A lone aspartate sat beside a patch of leucines on the helical face of the target, a four-helix bundle copper-binding protein. An 80-residue minibinder was modelled against this face. No experiments were involved, so all structures and binding effects were computational predictions.

Target sequence: MINTEFSKCISACTNCSLICTECATSCLKEKDLEMMRECIQRCLECADICQLCVRMQQHNSPFLKEICELCAKICEYCAEECEKHSHDHCKKCAEACRQCAEECRKIAM

Starting binder sequence: QYTFKQFKKNTLETINILKKMKKDGIDDKLYQFYKKVGLKMVLNRIYLFYMSKIEKGDDSEDDNRKAPKLLKKVKKFFFN

A model of the two together, with the target as the first chain:
Amino acid sequence: MINTEFSKCISACTNCSLICTECATSCLKEKDLEMMRECIQRCLECADICQLCVRMQQHNSPFLKEICELCAKICEYCAEECEKHSHDHCKKCAEACRQCAEECRKIAM
Amino acid sequence: QYTFKQFKKNTLETINILKKMKKDGIDDKLYQFYKKVGLKMVLNRIYLFYMSKIEKGDDSEDDNRKAPKLLKKVKKFFFN
Repeated sequence: MINTEFSKCISACTNCSLICTECATSCLKEKDLEMMRECIQRCLECADICQLCVRMQQHNSPFLKEICELCAKICEYCAEECEKHSHDHCKKCAEACRQCAEECRKIAM
Repeated sequence: QYTFKQFKKNTLETINILKKMKKDGIDDKLYQFYKKVGLKMVLNRIYLFYMSKIEKGDDSEDDNRKAPKLLKKVKKFFFN
């Protein structure tokens, strides 16, 4: 049961990290870069915390609850920004971030 | 799952976007900012690609031969 929850969270964080990285890349291609600047920054931050969260789970870190709680907050923060934009890559990123936050909160309980 | 094809395509696209920004005469401070952002995107892709290989147990000989060539191009563009 704990291993199953780790597997789901690792999968969600890995997927979220990938989608956020590519969302930031897609933002760079948009006409209004200044409008997308906050989204780029939040997506890269979210990708970073998701990657760290995966590593700490794989290493069975004693700080796993703390990092997963922070990861959930950062994913929600990123999703809030992405939801302000109508681009398909932003919508997909927001969905991945909210799913990742859900899985991370399960670990943090 | 992150494939080498996706990794290569997106990495080269990032570099090409940055090259076009410079060619188009964007302000140098703004160019340097986006060059740093682009490097971070590429570093994220490198991490994700190799983590995907580790998780799958994938030991593709073709990827092992092609990845160093791509990484050399990345190093040359971002670090001279």

A script chose mutations in the binder. Each mutant was built from and compared with the template, meaning the best design up to that point.

Mutant 1 combined I17Y and K40F. Binder Ile17, in helix 1, had rested on target Leu28 and Lys29, while Lys40, in helix 2, had lain against target Leu44 and formed a salt bridge with the aspartate, Asp48. The pair was predicted to be strongly deleterious. No reliable pose emerged. Crowding by the larger rings or loss of the salt bridge could have been responsible, but the two mutations could not be separated.

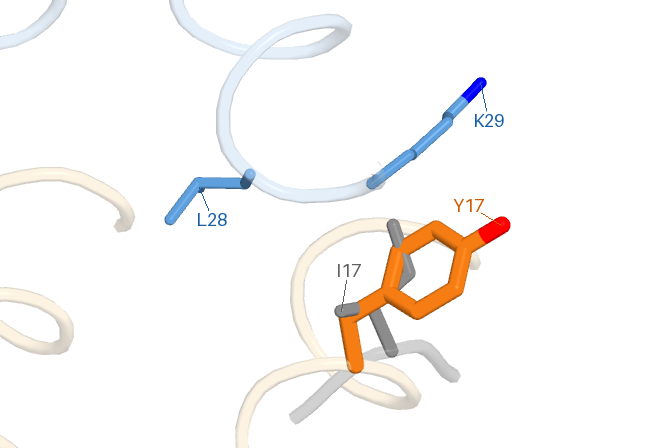
I17Y beside target Leu28 and Lys29, with the old side chain in gray, the new one in orange and target residues in blue. Only one of the repeated predictions is pictured each time, with dashes for its possible hydrogen bonds; only those that persist from model to model count as bonds in the text.

Mutant 2, E13D, shortened a helix 1 glutamate that had leaned on target Lys29 and paired with its charge. The modelled interaction became far weaker, and the binder could not be placed with confidence. Since aspartate kept the negative charge, the result suggested that reach mattered: a side chain one methylene shorter may have fallen short of the lysine.

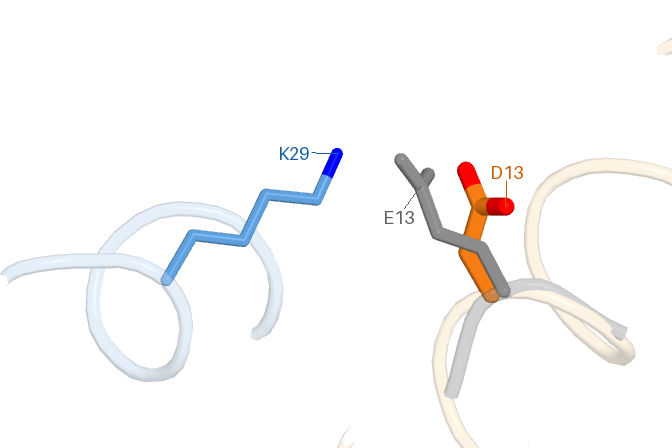
E13D near target Lys29.

Mutant 3 paired E13D with Y47H, altering both the partner of target Lys29 and a helix 2 tyrosine that had rested on target Gln51. A large loss was predicted, again without a dependable pose. E13D had done as much alone, so little could be learned about histidine at position 47.

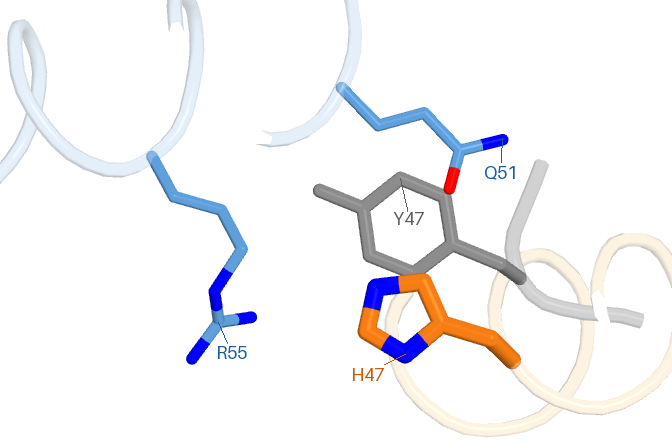
Y47H with target Gln51 and Arg55.

Mutant 4 carried V37L in helix 2, where valine had only grazed target Ile40 and Leu44. The predicted gain was large, and this mutant became the template. Leu37 settled against target Leu44, and contacts also appeared between binder Met21 and target Leu33 and between binder Met41 and target Leu44. The longer side chain probably filled a gap over the hydrophobic patch and helped its neighbours seat.

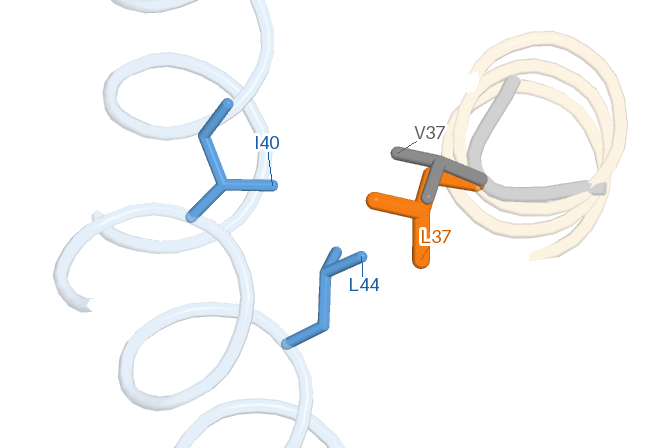
V37L facing target Ile40 and Leu44.

Mutant 5 brought together I17A and L48H. Binder Ile17 had touched target Leu28 and Lys29, and Leu48, in helix 2, had touched target Ser17 and Leu18. The combination was predicted to be beneficial, and both mutations entered the template. Ala17 still met target Leu28. His48 lay against target Thr14, Ser17 and Leu18 and hydrogen-bonded to Ser17 and Gln51, while binder Phe33 picked up target Gln41. A polar ring plausibly suited this largely polar corner, although this mutant alone could not apportion the credit.

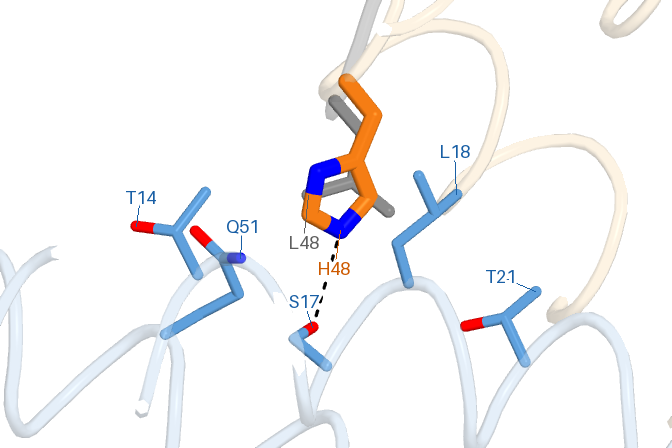
L48H among target Thr14, Ser17, Leu18, Thr21 and Gln51.

Mutant 6 combined Y34D with H48L. Binder Tyr34, in helix 2, had covered target Leu28 and Leu33, and His48 had bonded to target Ser17 and Gln51. By the model, this mutant was far less likely to bind, and it yielded no trustworthy pose. Leucine at 48 had allowed a pose in earlier designs, so suspicion fell mainly on placing a charged aspartate against the target's leucines.

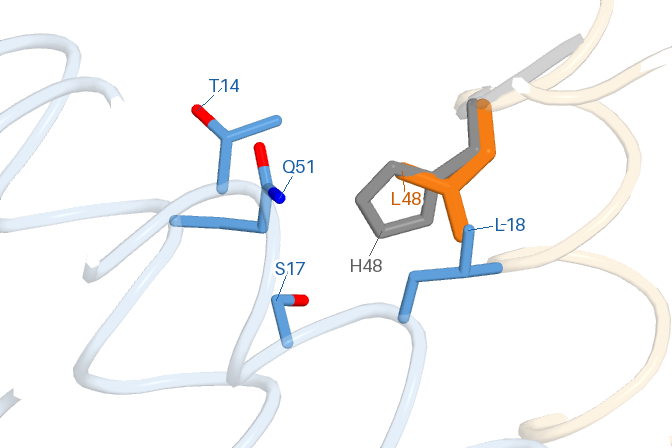
H48L laid onto the earlier design's pose, with target Thr14, Ser17, Leu18 and Gln51.

Mutant 7, K56S, replaced a helix 2 lysine that had no lasting contact with the target. It was predicted to be neutral and was not kept. Serine made no lasting contact either, consistent with a position outside the interface.

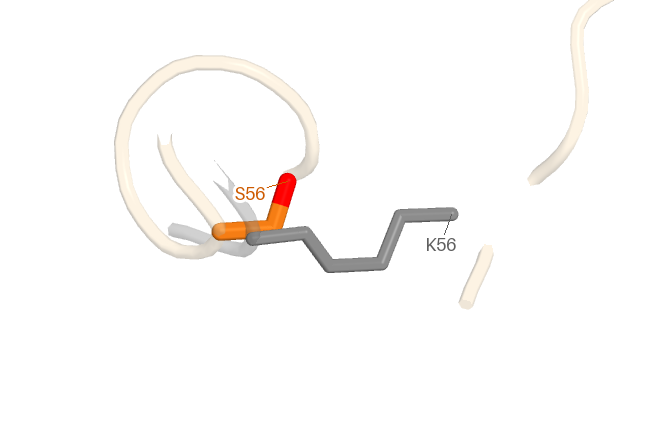
K56S, with no target residue close enough to be drawn.

Mutant 8, K40S, changed the lysine that had lain along target Leu44 and paired with Asp48. The result was a large predicted loss. Serine merely brushed Leu44, and the salt bridge was gone. Lysine apparently served both through its hydrocarbon stem and through its charged tip, a reading that also fitted mutant 1, where phenylalanine had offered bulk without charge.

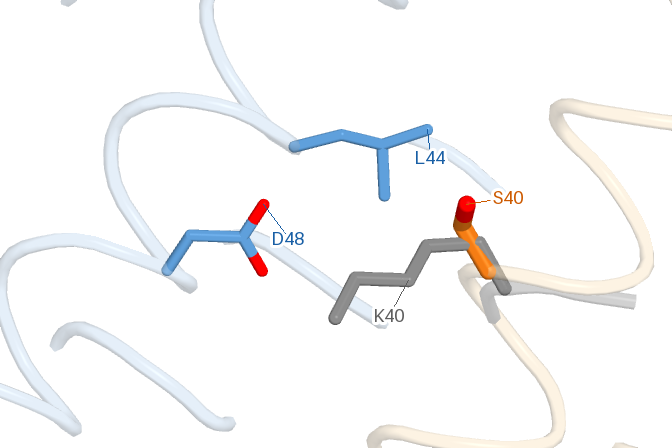
K40S opposite target Leu44 and Asp48.

Mutant 9 made H48L alone, replacing the histidine that had bonded to target Ser17 and Gln51. The modelled interaction weakened. Leucine touched target Ser17, Leu18 and Gln51 but formed no hydrogen bonds, and binder Phe33 lost target Gln41. With Ala17 held constant, this reversal showed that histidine contributed in its own right, probably through its polar ring.

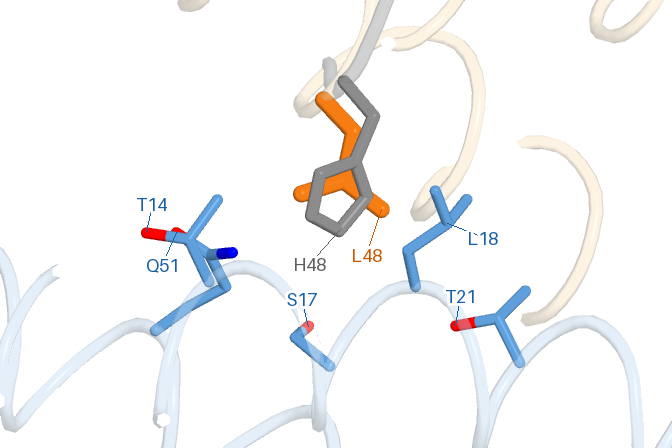
H48L with target Thr14, Ser17, Leu18, Thr21 and Gln51.

Mutant 10 carried N44L and Y47E, both in helix 2. Binder Asn44 had touched and hydrogen-bonded to target Thr21, and Tyr47 had rested on target Gln51. Together the mutations were predicted to be harmless, and the template stayed. Leu44 of the binder contacted target Thr21 and Ala47, while Glu47 hydrogen-bonded to target Gln51 and formed a salt bridge with Arg55. Other packing appeared, but binder Tyr2 lost its hydrogen bond to target Glu22. Gains and losses may have cancelled.

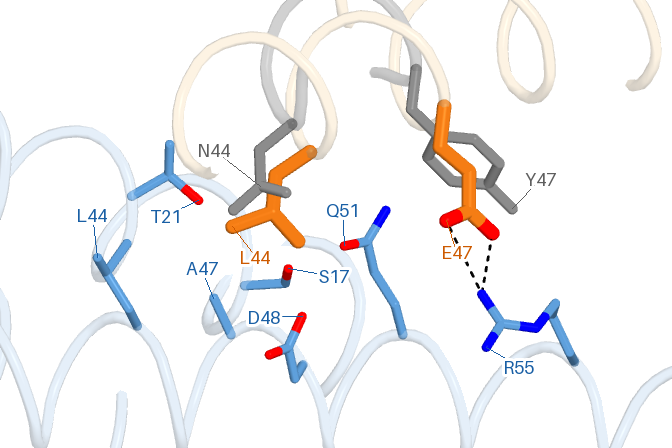
N44L and Y47E with target Ser17, Thr21, Leu44, Ala47, Asp48, Gln51 and Arg55.

Mutant 11 joined M21L to H48Y. Binder Met21, in helix 1, had touched target Leu28 and Leu33, and His48 had occupied the corner around target Ser17 and Gln51. Predicted binding was about unchanged, and neither mutation was retained. Leu21 kept only target Leu33, while Tyr48 hydrogen-bonded to target Ser17 and Thr21 and also lay against Leu18 and Gln51. Another polar ring thus seemed acceptable at 48, unless the two mutations had offset each other.

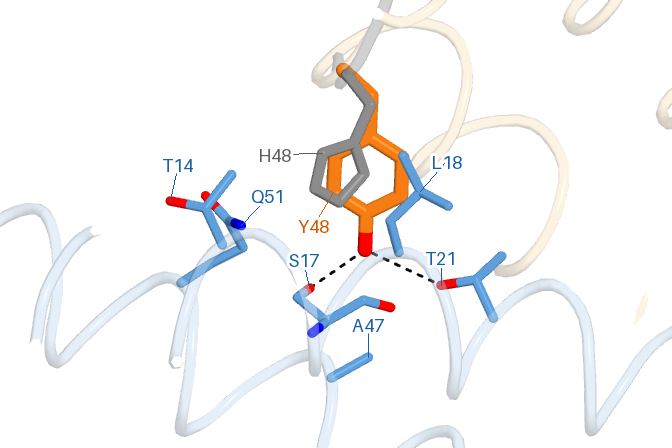
H48Y among target Thr14, Ser17, Leu18, Thr21, Ala47 and Gln51.

Mutant 12, Y47S, exchanged the ring that had rested on target Gln51 for a small side chain. This was predicted to be harmful. Serine scarcely reached Gln51, although binder Tyr34 gained target Ile40. Taken with the glutamate tolerated in mutant 10, the result suggested that position 47 needed enough length to engage the target more than it needed a ring.

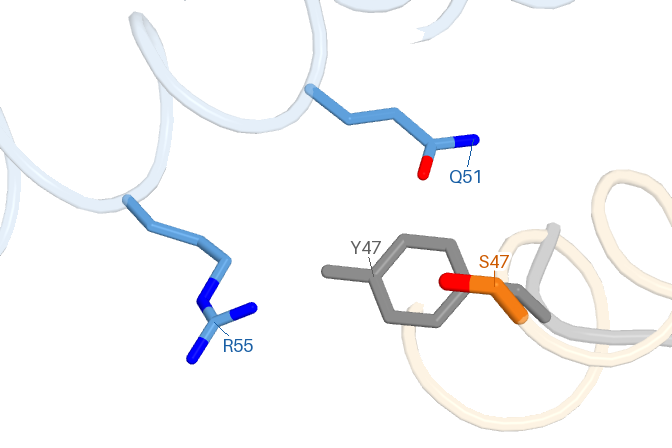
Y47S near target Gln51 and Arg55.

Mutant 13, M41I, altered a central helix 2 residue that had spanned target Ala24, Thr25, Leu28 and Leu44. The model rated it less likely to bind. Isoleucine lost Thr25, and binder Tyr2 and Asn10 lost their hydrogen bonds to target Glu22. New contacts elsewhere, including a hydrogen bond from binder Thr14 to target Thr25, did not compensate. Branching near the backbone probably fitted this spot less well than flexible methionine.

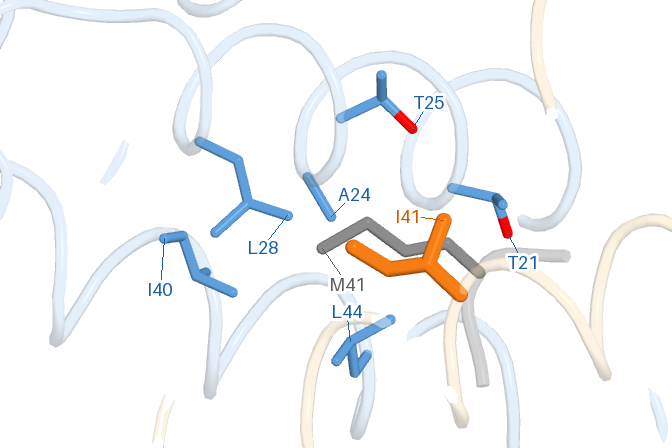
M41I with target Thr21, Ala24, Thr25, Leu28, Ile40 and Leu44.

Mutant 14, R45L, replaced a helix 2 arginine that had formed a salt bridge with target Glu22 and a hydrogen bond with Thr25. The modelled interaction grew stronger, and the mutant became the template. Leu45 rested on target Thr21, and binder His48 gained a hydrogen bond to the backbone of target Leu18. Meanwhile, binder Tyr2 and Asn10 gave up some contact with target Glu22, and Phe33 left target Gln41. Leucine may have helped by covering the threonine's methyl group without burying a charge, but the contacts did not fully explain the gain.

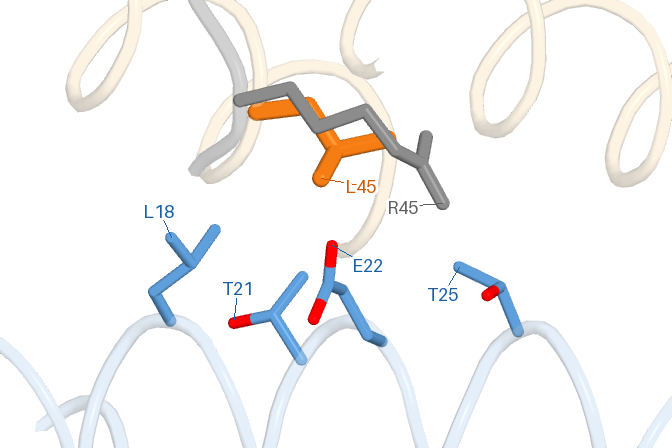
R45L facing target Leu18, Thr21, Glu22 and Thr25.

Mutant 15, H48T, changed the histidine that by then bonded to target Ser17, Gln51 and the Leu18 backbone. It was predicted to be deleterious. Threonine only skimmed Gln51, which implied that polarity was insufficient without the reach of histidine or tyrosine.

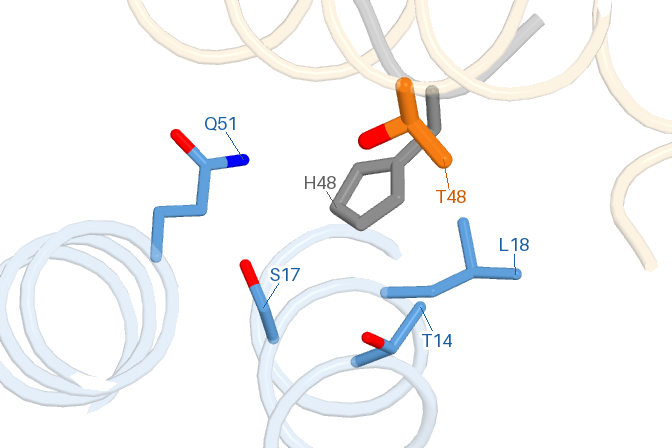
H48T with target Thr14, Ser17, Leu18 and Gln51.

Mutant 16, K66Q, altered a helix 3 lysine that had made no persistent contact with the target. Neither gain nor loss was predicted, and the template stood. Glutamine likewise stayed clear of the target. Binder Lys40 picked up packing against target Leu44, to no evident effect.

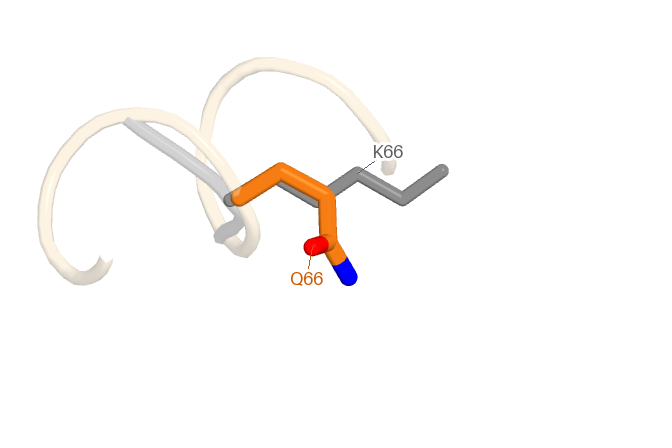
K66Q, with no target residue near enough to be shown.

The best design overall was mutant 14, which carried I17A, V37L, R45L and L48H. Its interface was modelled with confidence, and it represented a large predicted gain over the start.

Final binder sequence: QYTFKQFKKNTLETINALKKMKKDGIDDKLYQFYKKLGLKMVLNLIYHFYMSKIEKGDDSEDDNRKAPKLLKKVKKFFFN

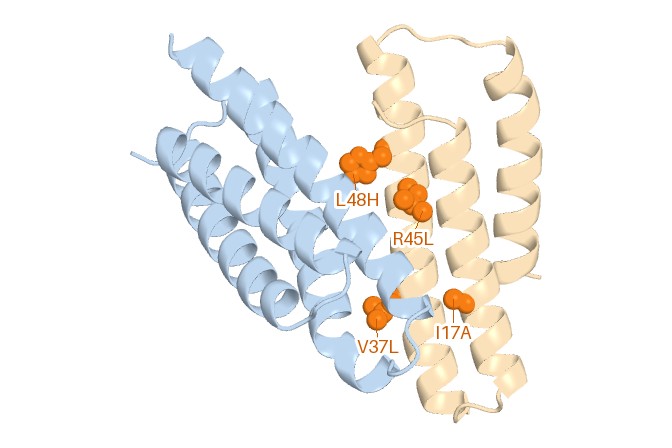
The whole final complex, with the target in pale blue, the binder in pale orange and the side chains changed by I17A, V37L, R45L and L48H as orange spheres.

The predictions favored an interface carried mainly by binder helix 2. At its hydrophobic centre they favored leucine at 37 against target Leu44, flexible methionine at 41 across target Ala24, Thr25, Leu28 and Leu44, and leucine over arginine at 45 against target Thr21. Binder Ala17, Met21 and Tyr34 covered the patch formed by target Leu28 and Leu33. Around this centre, the model preferred long charged side chains, with binder Glu13 reaching target Lys29 and binder Lys40 reaching target Asp48. The polar corner at target Ser17 and Gln51 was best served by a hydrogen-bonding ring at 48 and a side chain of adequate length at 47, while positions 56 and 66 tolerated the changes tried. The predictions argued against shorter side chains at 13, 40, 47 and 48, isoleucine at 41 and leucine at 48. Less certainly, because they appeared only in double mutants, they also disfavored tyrosine at 17, aspartate at 34 and phenylalanine at 40.